User: The target is a DUF148 domain-containing protein from Salipaludibacillus, and the binder is a nanobody. Residue numbers simply run along each chain.
Target: MSIWCALLLTVNILTPEVNAYSENTALYLFAEQDEESVEDLLQQESMKPHIDYYFELLISKHRPDLLEEWLEVERDREAIYKKIKAYSNDEYEKILKSISNEWYENHAKMHERLLAAVKERNNEKIKLSLGHLCSLKKTWNEEVKTIIKEL
Starting binder: QVQLQESGGGLVQAGGSLRLSCTTSGLKFFLYDGSWFRQAPGEEREFVGAIKMITGSTDYADSVKGRFTISRDNAKNTFYLQMNSLKTEDTAVYYCAAKLSPLWGFPKNLVYWGQGTQVTVSS

In silico complex, binder last:
């Protein structure tokens, strides 16, 4: 119950489809007891179109010059996802370990900065953060494509 | 090959304190969020709290807020549950889990569980 309310409160564009997931507490044996894990899993899959559209709107408002590049980067990312979705856990862990720690640190920092900038309604910080995030996503695509060829 | 191992469980008197550790191996630690769950006999497993390894941000179930604290040590690939002001209703098997953070946007759900450690709070 509270997890569903938190989901609705944390995503501005979400529809109020709160009760559907109480039945799916068996996202494995401990889905109900692992409320944050369950919500994160369901949020990734069912929320992806909402999150994608949110970023498209945010970029359209603050960095329209990046919109074409952003959409291309996201299409490349989706193609990579289709390819690696069937990988074993061991293969997936190899990809995760091969991407540089610096990339992960920068990506986390940019998301944190973007969140803070949005909370403040600071347009200049939003513009800067979106530019950096786009560049990081492009780098990720390039690195993972290289790793996949070596697998 | 990924392993999580709880330690630090045991018997403690009500009002006392206990610190659980979850030591991880075979994963890149800071990419994961750590969490603690507990299960008392005859009850469903319940969420206790979680930590984002990359930032150190924490979240807790209402039943343990103010009494339990989660922390991590990236150098030791370990995260902890500090339990203070223990009550008899805290008696349970405590499980740690590591879940690949959704922050990274990867499509595969990677979740790993420990074996559990018993915590018993006597009156």
């Amino acid at each position: 119950m509270s997890i569903w309310c938190a989901l609705l409160l944390t995503v501005n564009i979400l529809t109020p489809e709160v009760n559907a997931y109480s039945e799916n507490t068996a996202l494995y044996l401990f889905a109900e007891q692992d409320e944050e894990s369950v919500e994160d899993l369901l949020q990734q899959e069912s929320m992806k179109p909402h999150i994608d559209y949110y970023f498209e709107l945010l970029i359209s408002k603050h960095r329209p010059d990046l919109l074409e590049e952003w959409l291309e980067v996201e299409r490349d990312r989706e193609a990579i996802y289709k390819k690696i979705k069937a990988y074993s856990n061991d293969e997936y862990e190899k990809i995760l370990k091969s991407i540089s720690n610096e990339w992960y640190e920068n990506h986390a920092k940019m998301h944190e900065r973007l969140l803070a900038a949005v909370k403040e309604r600071n347009n200049e910080k939003i513009k800067l953060s979106l530019g950096h995030l786009c560049s990081l996503k492009k780098t990720w695509n390039e690195e993972v494509k290289t790793i996949i060829k070596e697998l | 090959q990924v392993q999580l191992q709880e330690s630090g469980g045991g018997l403690v008197q009500a009002g006392g304190s206990l610190r659980l550790s979850c030591t991880t191996s075979g994963l890149k630690f800071f990419l994961y969020d750590g969490s603690w769950f507990r299960q008392a006999p005859g009850e469903e497993r319940e969420f206790v709290g979680a930590i984002k390894m990359i930032t150190g941000s924490t979240d807790y179930a209402d039943s343990v807020k103010g009494r339990f604290t989660i922390s991590r040590d990236n150098a030791k690939n370990t995260f902890y549950l500090q339990m203070n002001s223990l009550k008899t209703e805290d008696t349970a098997v405590y499980y740690c889990a590591a879940k690949l953070s959704p922050l990274w946007g990867f499509p595969k759900n990677l979740v790993y569980w420990g074996q559990g450690t018993q915590v018993t709070v006597s009156s």

Expert: Keep in mind that the structures and the outcomes alike are computed: each effect comes from comparing modelled interfaces, and none has been measured.

User: The first candidate is L31S + P102T + F106M. In the starting binder, L31 in CDR1 packs against target L96 and Y104. In CDR3, P102 sits near target Q44, and F106 packs on target Y92, L96 and W140. Should I prioritize it when choosing which binders to make?

Expert: No, deprioritize it; predicted binding falls a long way, and the starting binder stays the reference. The model finds no dependable placement for the variant, so its new contacts can't be read. One plausible factor is L31S, which puts a small polar side chain where a greasy one was packed, but the three swaps aren't separated.

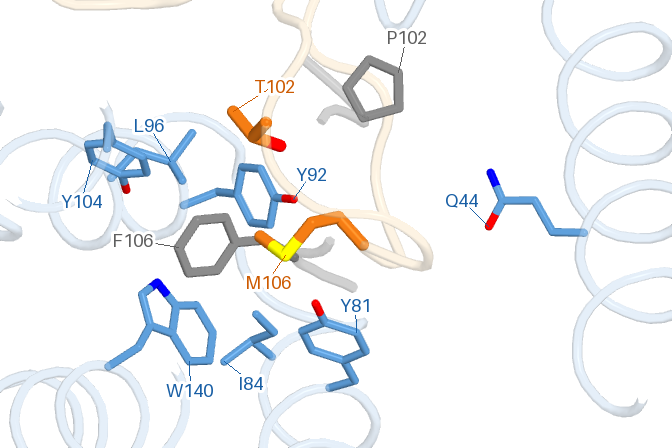
Close-up of F106M and P102T, old side chains gray and new ones orange, near target residues Q44, Y92, L96 and W140 in blue. Here and below, any dashes link polar atoms that lie close in one sampled model; only those that persist from model to model count as bonds in the text.

User: Next is S57R + L103F. S57 in CDR2 has no steady target contact, while L103 in CDR3 packs on target H107, A108 and H111. Is this something I'd regret ordering, binding-wise?

Expert: No, it's predicted to improve binding, and it becomes the reference. R57 forms a salt bridge with target E35, a natural pairing of opposite charges. F103 still packs on target A108. The pose shifts too, and binder L110 and Y112 now pack on target E93. The new salt bridge probably helps, though the two swaps came together.

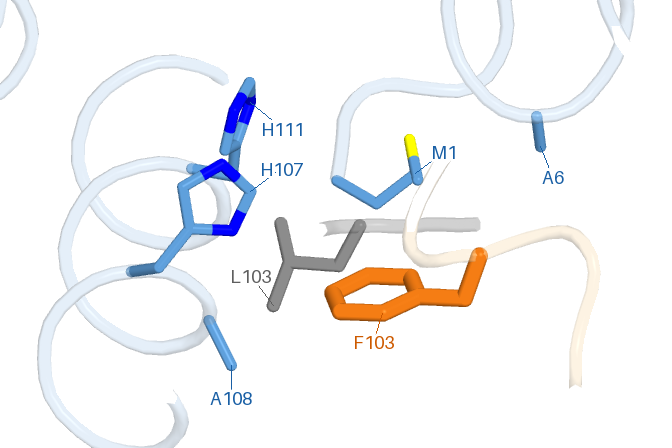
Close-up of L103F beside target residues H107, A108 and H111.

User: Say we engineer S35E + G105I + K108N into that. S35 in CDR1 touches nothing steadily. In CDR3, G105 makes a backbone hydrogen bond to target Y81, and the K108 side chain hydrogen-bonds to target N89 and the backbone of Y87, packing on N89 and Y92. Gain, loss, or no real change in binding?

Expert: A predicted loss, so the reference stands. E35 still finds no partner. I105 keeps the backbone bond and adds packing on target Y81. N108 bonds instead to target Y92 and the backbone of K85, and gives up Y87 and N89. Asparagine is shorter and uncharged, which may be why lysine's contacts aren't reproduced. Elsewhere, binder K99 loses target F30 and F106 loses target Y104.

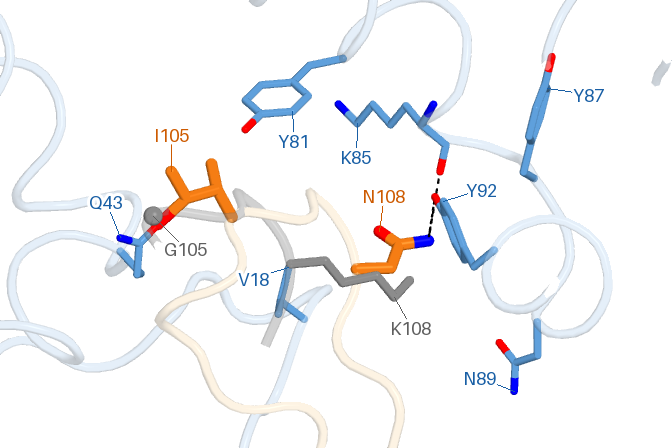
Close-up of K108N and G105I near target residues Y81, K85, Y87, N89 and Y92.

User: Does F103M + Y112K sacrifice binding strength? In the reference, F103 packs on target A108, and Y112, late in CDR3, hydrogen-bonds to target E93 and packs on it.

Expert: Yes, some predicted strength is sacrificed, and the reference is unchanged. M103 still packs on target A108, but K112 only grazes E93. That's a surprise on charge alone, since lysine is positive and glutamate negative; the modelled pose simply doesn't pair them. Binder V2 also loses E93, and F106 loses target Y92, while L100 gains Y92. The weakened hold on E93 is a likely contributor.

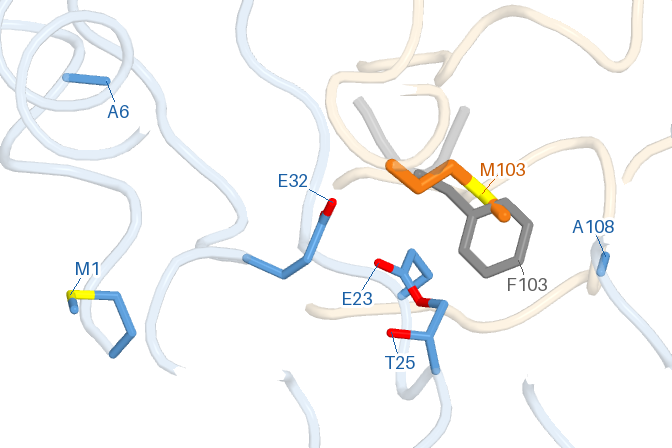
Close-up of F103M beside target residue A108, with M1 and A6 nearby.

User: Now S101I + P102F + G105F, all in CDR3. S101 and P102 have no steady contact, and G105 offers its backbone to target Y81. After these swaps, does the binder bind the target more or less avidly?

Expert: Much less avidly, by prediction, so this one isn't carried forward. The model can't place the variant reliably, which leaves no new contacts to interpret. Three bulky hydrophobic side chains in one short stretch may be hard to accommodate, but that's inferred from size alone.

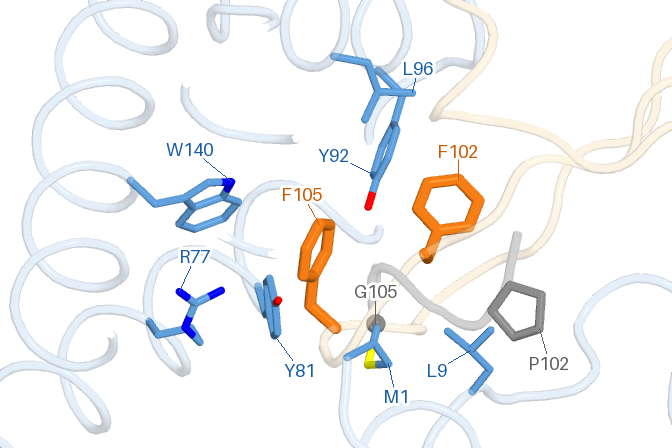
G105F and P102F laid onto the earlier design's pose, near target residues R77, Y81, Y92 and L96.

User: What about F30M + K52R + F106I? F30 in CDR1 packs on target N101 and Y104. K52 in CDR2 is only near target D34. F106 in CDR3 packs on target Y92, L96, Y104 and W140. Should I prioritize it?

Expert: Yes, prioritize it; predicted binding rises, and this is the new reference. M30 keeps target N101 and Y104 and adds E105. R52 has no steady contact, and I106 sits more lightly against Y81, Y92 and L96. The pose shifts: binder I54 now packs on target A108, and K99 forms a salt bridge with target D40. Some older contacts go, including G105's backbone bond to Y81. The gains at I54 and K99 may outweigh those losses, but no single swap can be credited.

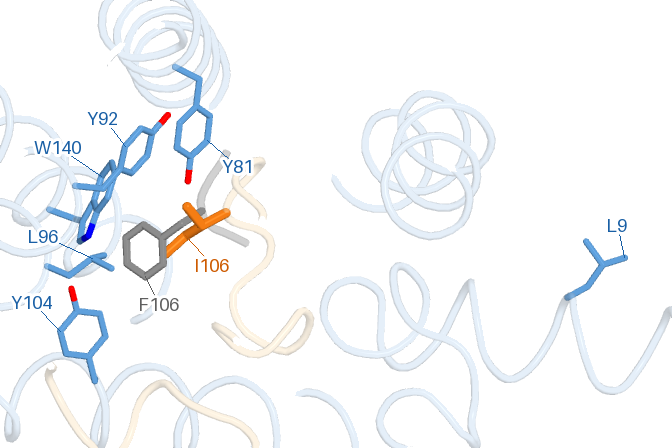
Close-up of F106I near target residues Y81, Y92, L96, Y104 and W140.

User: On that background, is K28Q + P102R something I'd regret ordering? K28 in CDR1 packs on target L96, K97 and Y104, and its side chain hydrogen-bonds to N101 and the backbone of I99. P102 sits near target D40 and Q44.

Expert: Probably; predicted binding gets much worse, and the reference holds. Q28 keeps both hydrogen bonds and most of the packing, losing only L96. R102 stays loosely near target A26, E36, D40 and Q44 without a firm salt bridge. Binder K99 loses its salt bridge with D40, and M30 loses Y104. Those losses could contribute, but the contacts don't fully explain so large a drop.

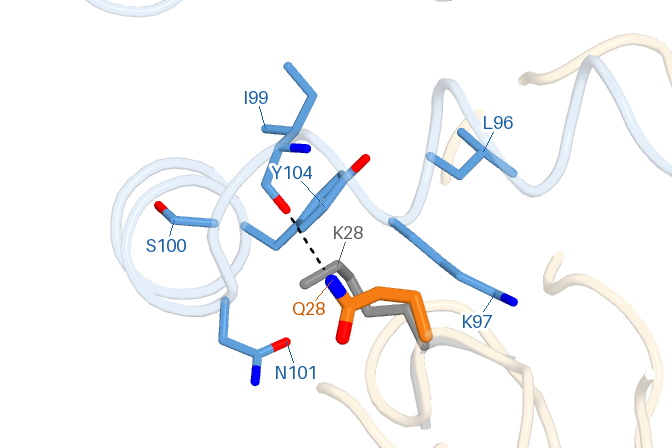
Close-up of K28Q near target residues L96, K97, I99, N101 and Y104.

User: Say we engineer F29L + R52L + V111T instead. F29 in CDR1 and R52 in CDR2 have no steady contact, and V111 in CDR3 sits near target Q33. Gain, loss, or no real change?

Expert: A predicted gain, and it's carried forward as the reference. The direct contacts barely account for it: L29 touches nothing steadily, L52 comes near target N12, and T111 comes near target E32. The pose shifts, and binder I106 now packs properly on target Y92. That improved packing is a reasonable guess at the cause, but which swap brings it about is unclear.

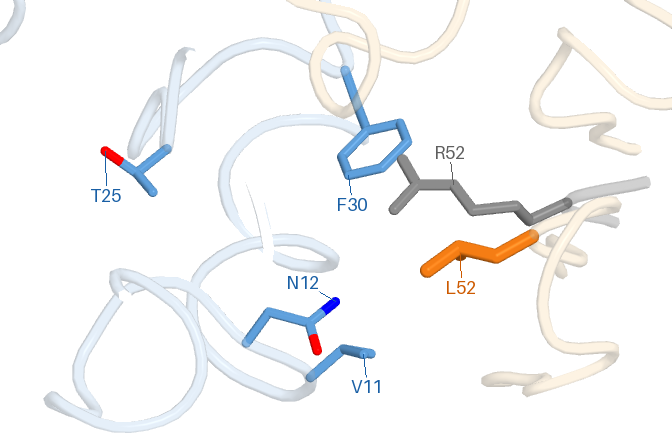
Close-up of R52L near target residues V11, N12, T25 and F30.

User: Does P102F + F103V + K108Y sacrifice binding strength? All are in CDR3: P102 now packs on target L29, F103 on target A108 and H111, and K108 on target Y92, with a side-chain hydrogen bond to the backbone of Y87.

Expert: Yes, a great deal of predicted strength, so the reference stays. F102 moves to target Q44, V103 has no steady contact, and Y108 keeps Y92 but loses the bond to Y87. Binder K99 also lets go of target L29. Valine is probably too small to fill phenylalanine's place at 103, though the other swaps may share the blame.

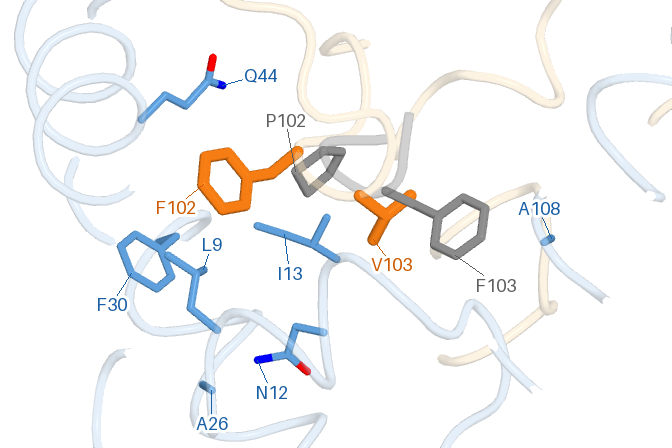
Close-up of P102F and F103V near target residues I13, F30, Q44 and A108.

User: Next, D33T + D59F + P107T. D33 in CDR1 packs on target F30, D59 in CDR2 has no steady contact, and P107 in CDR3 packs on target Y81. More or less avid?

Expert: Far less avid, according to the prediction; the reference is kept. T33 still packs on F30, and F59 even gains packing on target E23 and A26. But T107 leaves Y81 for a loose position near target L41 and Q44, and binder V2 loses target E93. Threonine is more polar than proline, which may suit the aromatic Y81 less well.

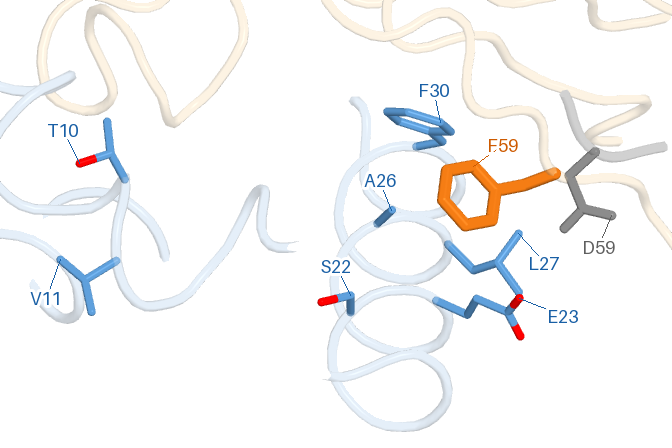
Close-up of D59F near target residues E23, A26 and F30.

User: Should I prioritize F103Y + G105T + P107L? F103 packs on target A108 and H111, G105 sits near target R77 and Y81, and P107 packs on target Y81.

Expert: No, deprioritize it; predicted binding falls sharply, and the reference doesn't change. L107 packs on target Y81 and K85, and binder N109 picks up L41. Y103, however, only skims target I13 and H107, and T105 drifts toward I13 and Q44. Tyrosine's added hydroxyl may make it a poorer fit than phenylalanine at 103, but that swap isn't isolated.

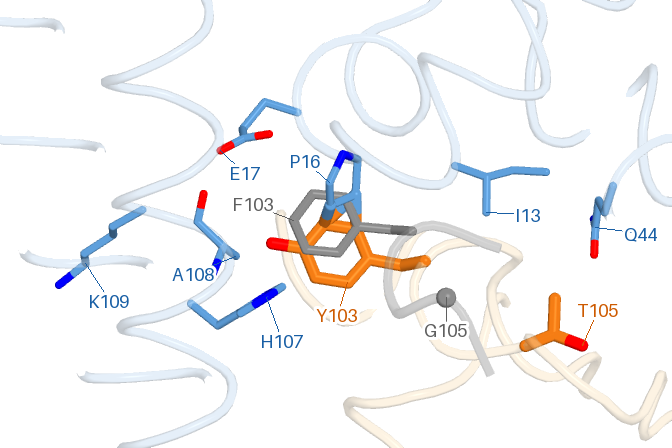
Close-up of F103Y and G105T near target residues I13, Q44, H107 and A108.

User: Is G26H + P107V one I'd regret ordering? G26, at the start of CDR1, sits near target E93 and K97, and P107 packs on target Y81.

Expert: Probably; binding is predicted to get worse, and the reference remains. V107 actually packs more widely, on target Y81, I84 and Y92. H26 stays only near K97. Binder L27 gains target E93 while V2 loses it. The contacts roughly balance, so they don't explain the decline.

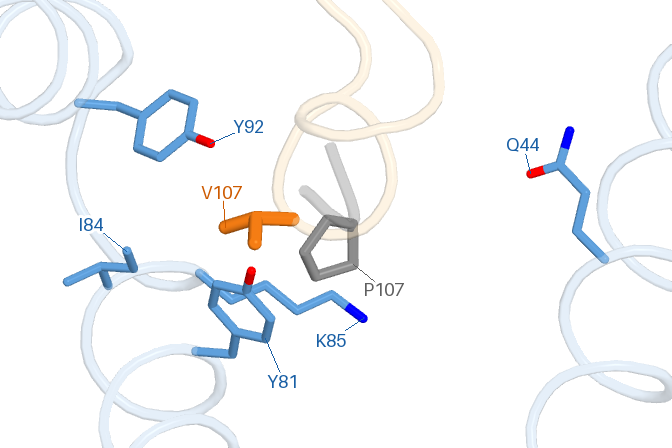
Close-up of P107V near target residues Y81, I84, K85 and Y92.

User: Say we engineer F103W + W104F + P107F. F103 packs on target A108 and H111, and P107 on target Y81. W104 packs on target Y104 and makes a backbone hydrogen bond to R77. Gain, loss, or no real change?

Expert: A large predicted loss, so it's set aside. W103 gains target H107, F104 gains L96 but trades its backbone bond from R77 to Y92, and F107 gains target M1 and K85. Yet binder I106 loses Y92. Added aromatic bulk brings local contacts but may disturb how the rest of the loop sits.

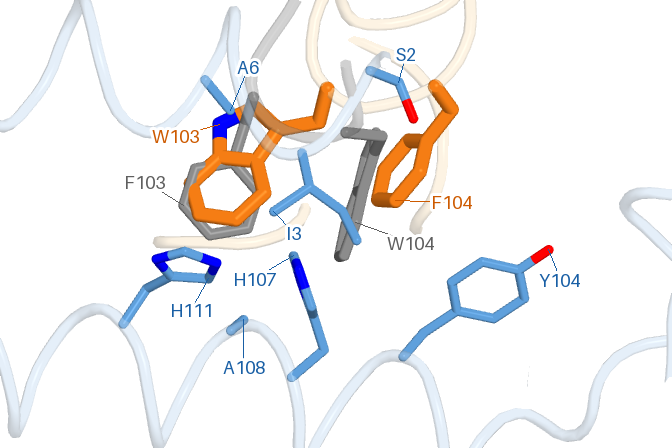
Close-up of F103W and W104F near target residues Y104, H107, A108 and H111.

User: Does Y32N + D33S + L100F sacrifice binding strength? Y32 in CDR1 hydrogen-bonds to target E93, its neighbour D33 packs on target F30, and L100 in CDR3 packs on target L96.

Expert: Yes, heavily, by prediction, and the reference survives. The modelled complex is too uncertain to say where the new side chains go. Asparagine is smaller than tyrosine and may not reach E93 in the same way, but with three swaps at once that's only a possibility.

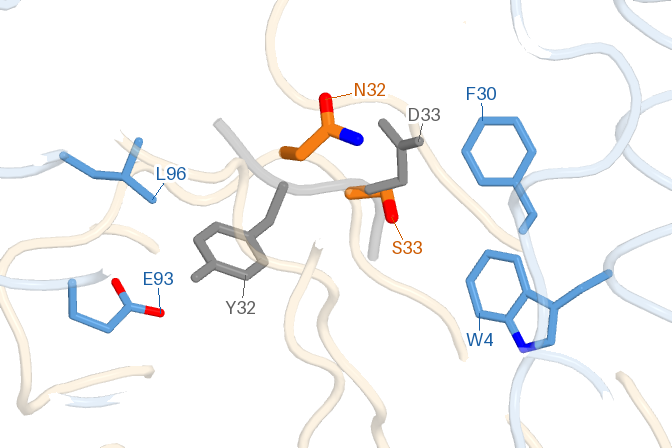
Y32N and D33S laid onto the earlier design's pose, near target residues F30, E93 and L96.

User: With L52R + I54T + F103W, does the binder hold the target more or less avidly? In CDR2, L52 sits near target N12 and I54 packs on target A108. F103 packs on A108 and H111.

Expert: Less avidly, the prediction says, so no update to the reference. W103 again adds target H107 to A108 and H111, but R52 and T54 have no steady contact. Threonine is smaller and more polar than isoleucine, which probably explains the lost packing on A108.

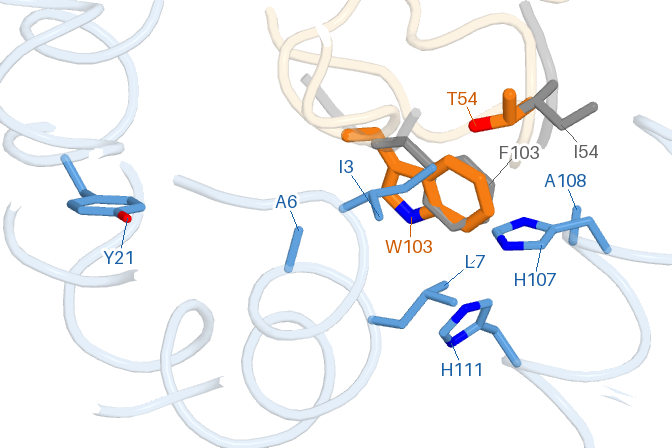
Close-up of F103W and I54T near target residues H107, A108 and H111.

User: Then I54W + N109G: I54 packs on target A108, and N109 in CDR3 packs on target S37. Should I prioritize it?

Expert: No, deprioritize it; the predicted drop is large, and the reference stays put. W54 still packs on A108, but binder F103 loses that same residue, so the larger tryptophan may be crowding it out. G109 has no side chain to reach S37. Binder V2 also loses target E93, and M30 loses N101.

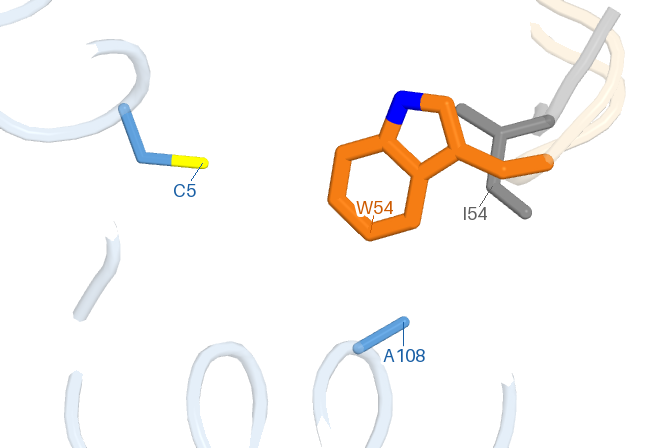
Close-up of I54W beside target residues C5 and A108.

User: Is L52T + K108S something I'd regret ordering? L52 sits near target N12; K108 packs on target Y92 and its side chain hydrogen-bonds to the backbone of Y87.

Expert: Probably; predicted binding gets far worse, and the reference is retained. T52 touches nothing steadily. S108 still packs on Y92 but loses the bond to Y87, most likely because serine is much shorter than lysine.

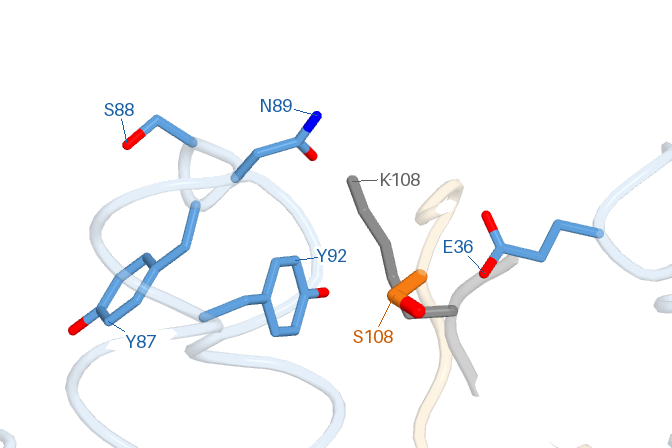
Close-up of K108S near target residues Y87, S88, N89 and Y92.

User: And Y32F + F103D + N109D? Y32 hydrogen-bonds to target E93, F103 packs on target A108 and H111, and N109 packs on target S37. Gain, loss, or no real change?

Expert: Another large predicted loss, and it's not adopted. F32 has no steady contact, D103 shifts to target I13, and D109 loses S37. Binder K28 also loses its hydrogen bonds to target N101 and the backbone of I99. Phenylalanine lacks the hydroxyl that tyrosine can use for hydrogen bonding, a likely reason the E93 contact goes.

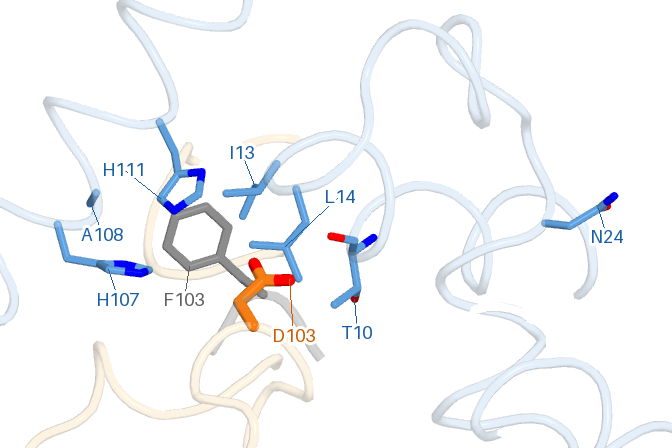
Close-up of F103D near target residues I13, H107, A108 and H111.

User: Which design comes out on top?

Expert: The reference set by F29L + R52L + V111T. Relative to the starting binder it carries F29L, F30M, K52L, S57R, L103F, F106I and V111T, and its predicted binding is far better.
Best design: QVQLQESGGGLVQAGGSLRLSCTTSGLKLMLYDGSWFRQAPGEEREFVGAILMITGRTDYADSVKGRFTISRDNAKNTFYLQMNSLKTEDTAVYYCAAKLSPFWGIPKNLTYWGQGTQVTVSS

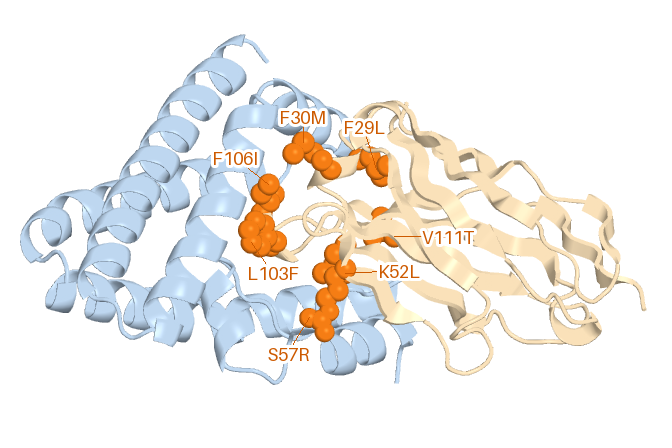
The whole complex, target pale blue and binder pale orange, with the side chains that differ from the start as orange spheres.

User: So what does this target want from a binder?

Expert: The predictions favor a mostly greasy surface with a few well-placed polar anchors. At 103, phenylalanine packs on target A108 and H111; every set that replaces it with methionine, valine, tyrosine, tryptophan or aspartate scores worse, though always alongside other swaps. I54 shares A108, and neither threonine nor tryptophan appears in a better design. L31 and L100 pack on target L96, and I106 on Y92.

For the anchors, keep Y32 and Y112 at target E93, and K28 at N101 and the backbone of I99. K108 reaches the backbone of Y87, a bond that asparagine, tyrosine and serine all fail to keep.

Be wary of changing P102, G105 or P107: every set that does so is predicted to be worse, even when the new side chain gains contacts. Position 52 looks more permissive, since lysine, arginine and leucine all occur in reference designs. Avoid small or polar replacements at the greasy contacts, and don't assume that more bulk or more contacts will raise predicted binding. Because the swaps were always grouped, treat each of these as a leaning, not a rule.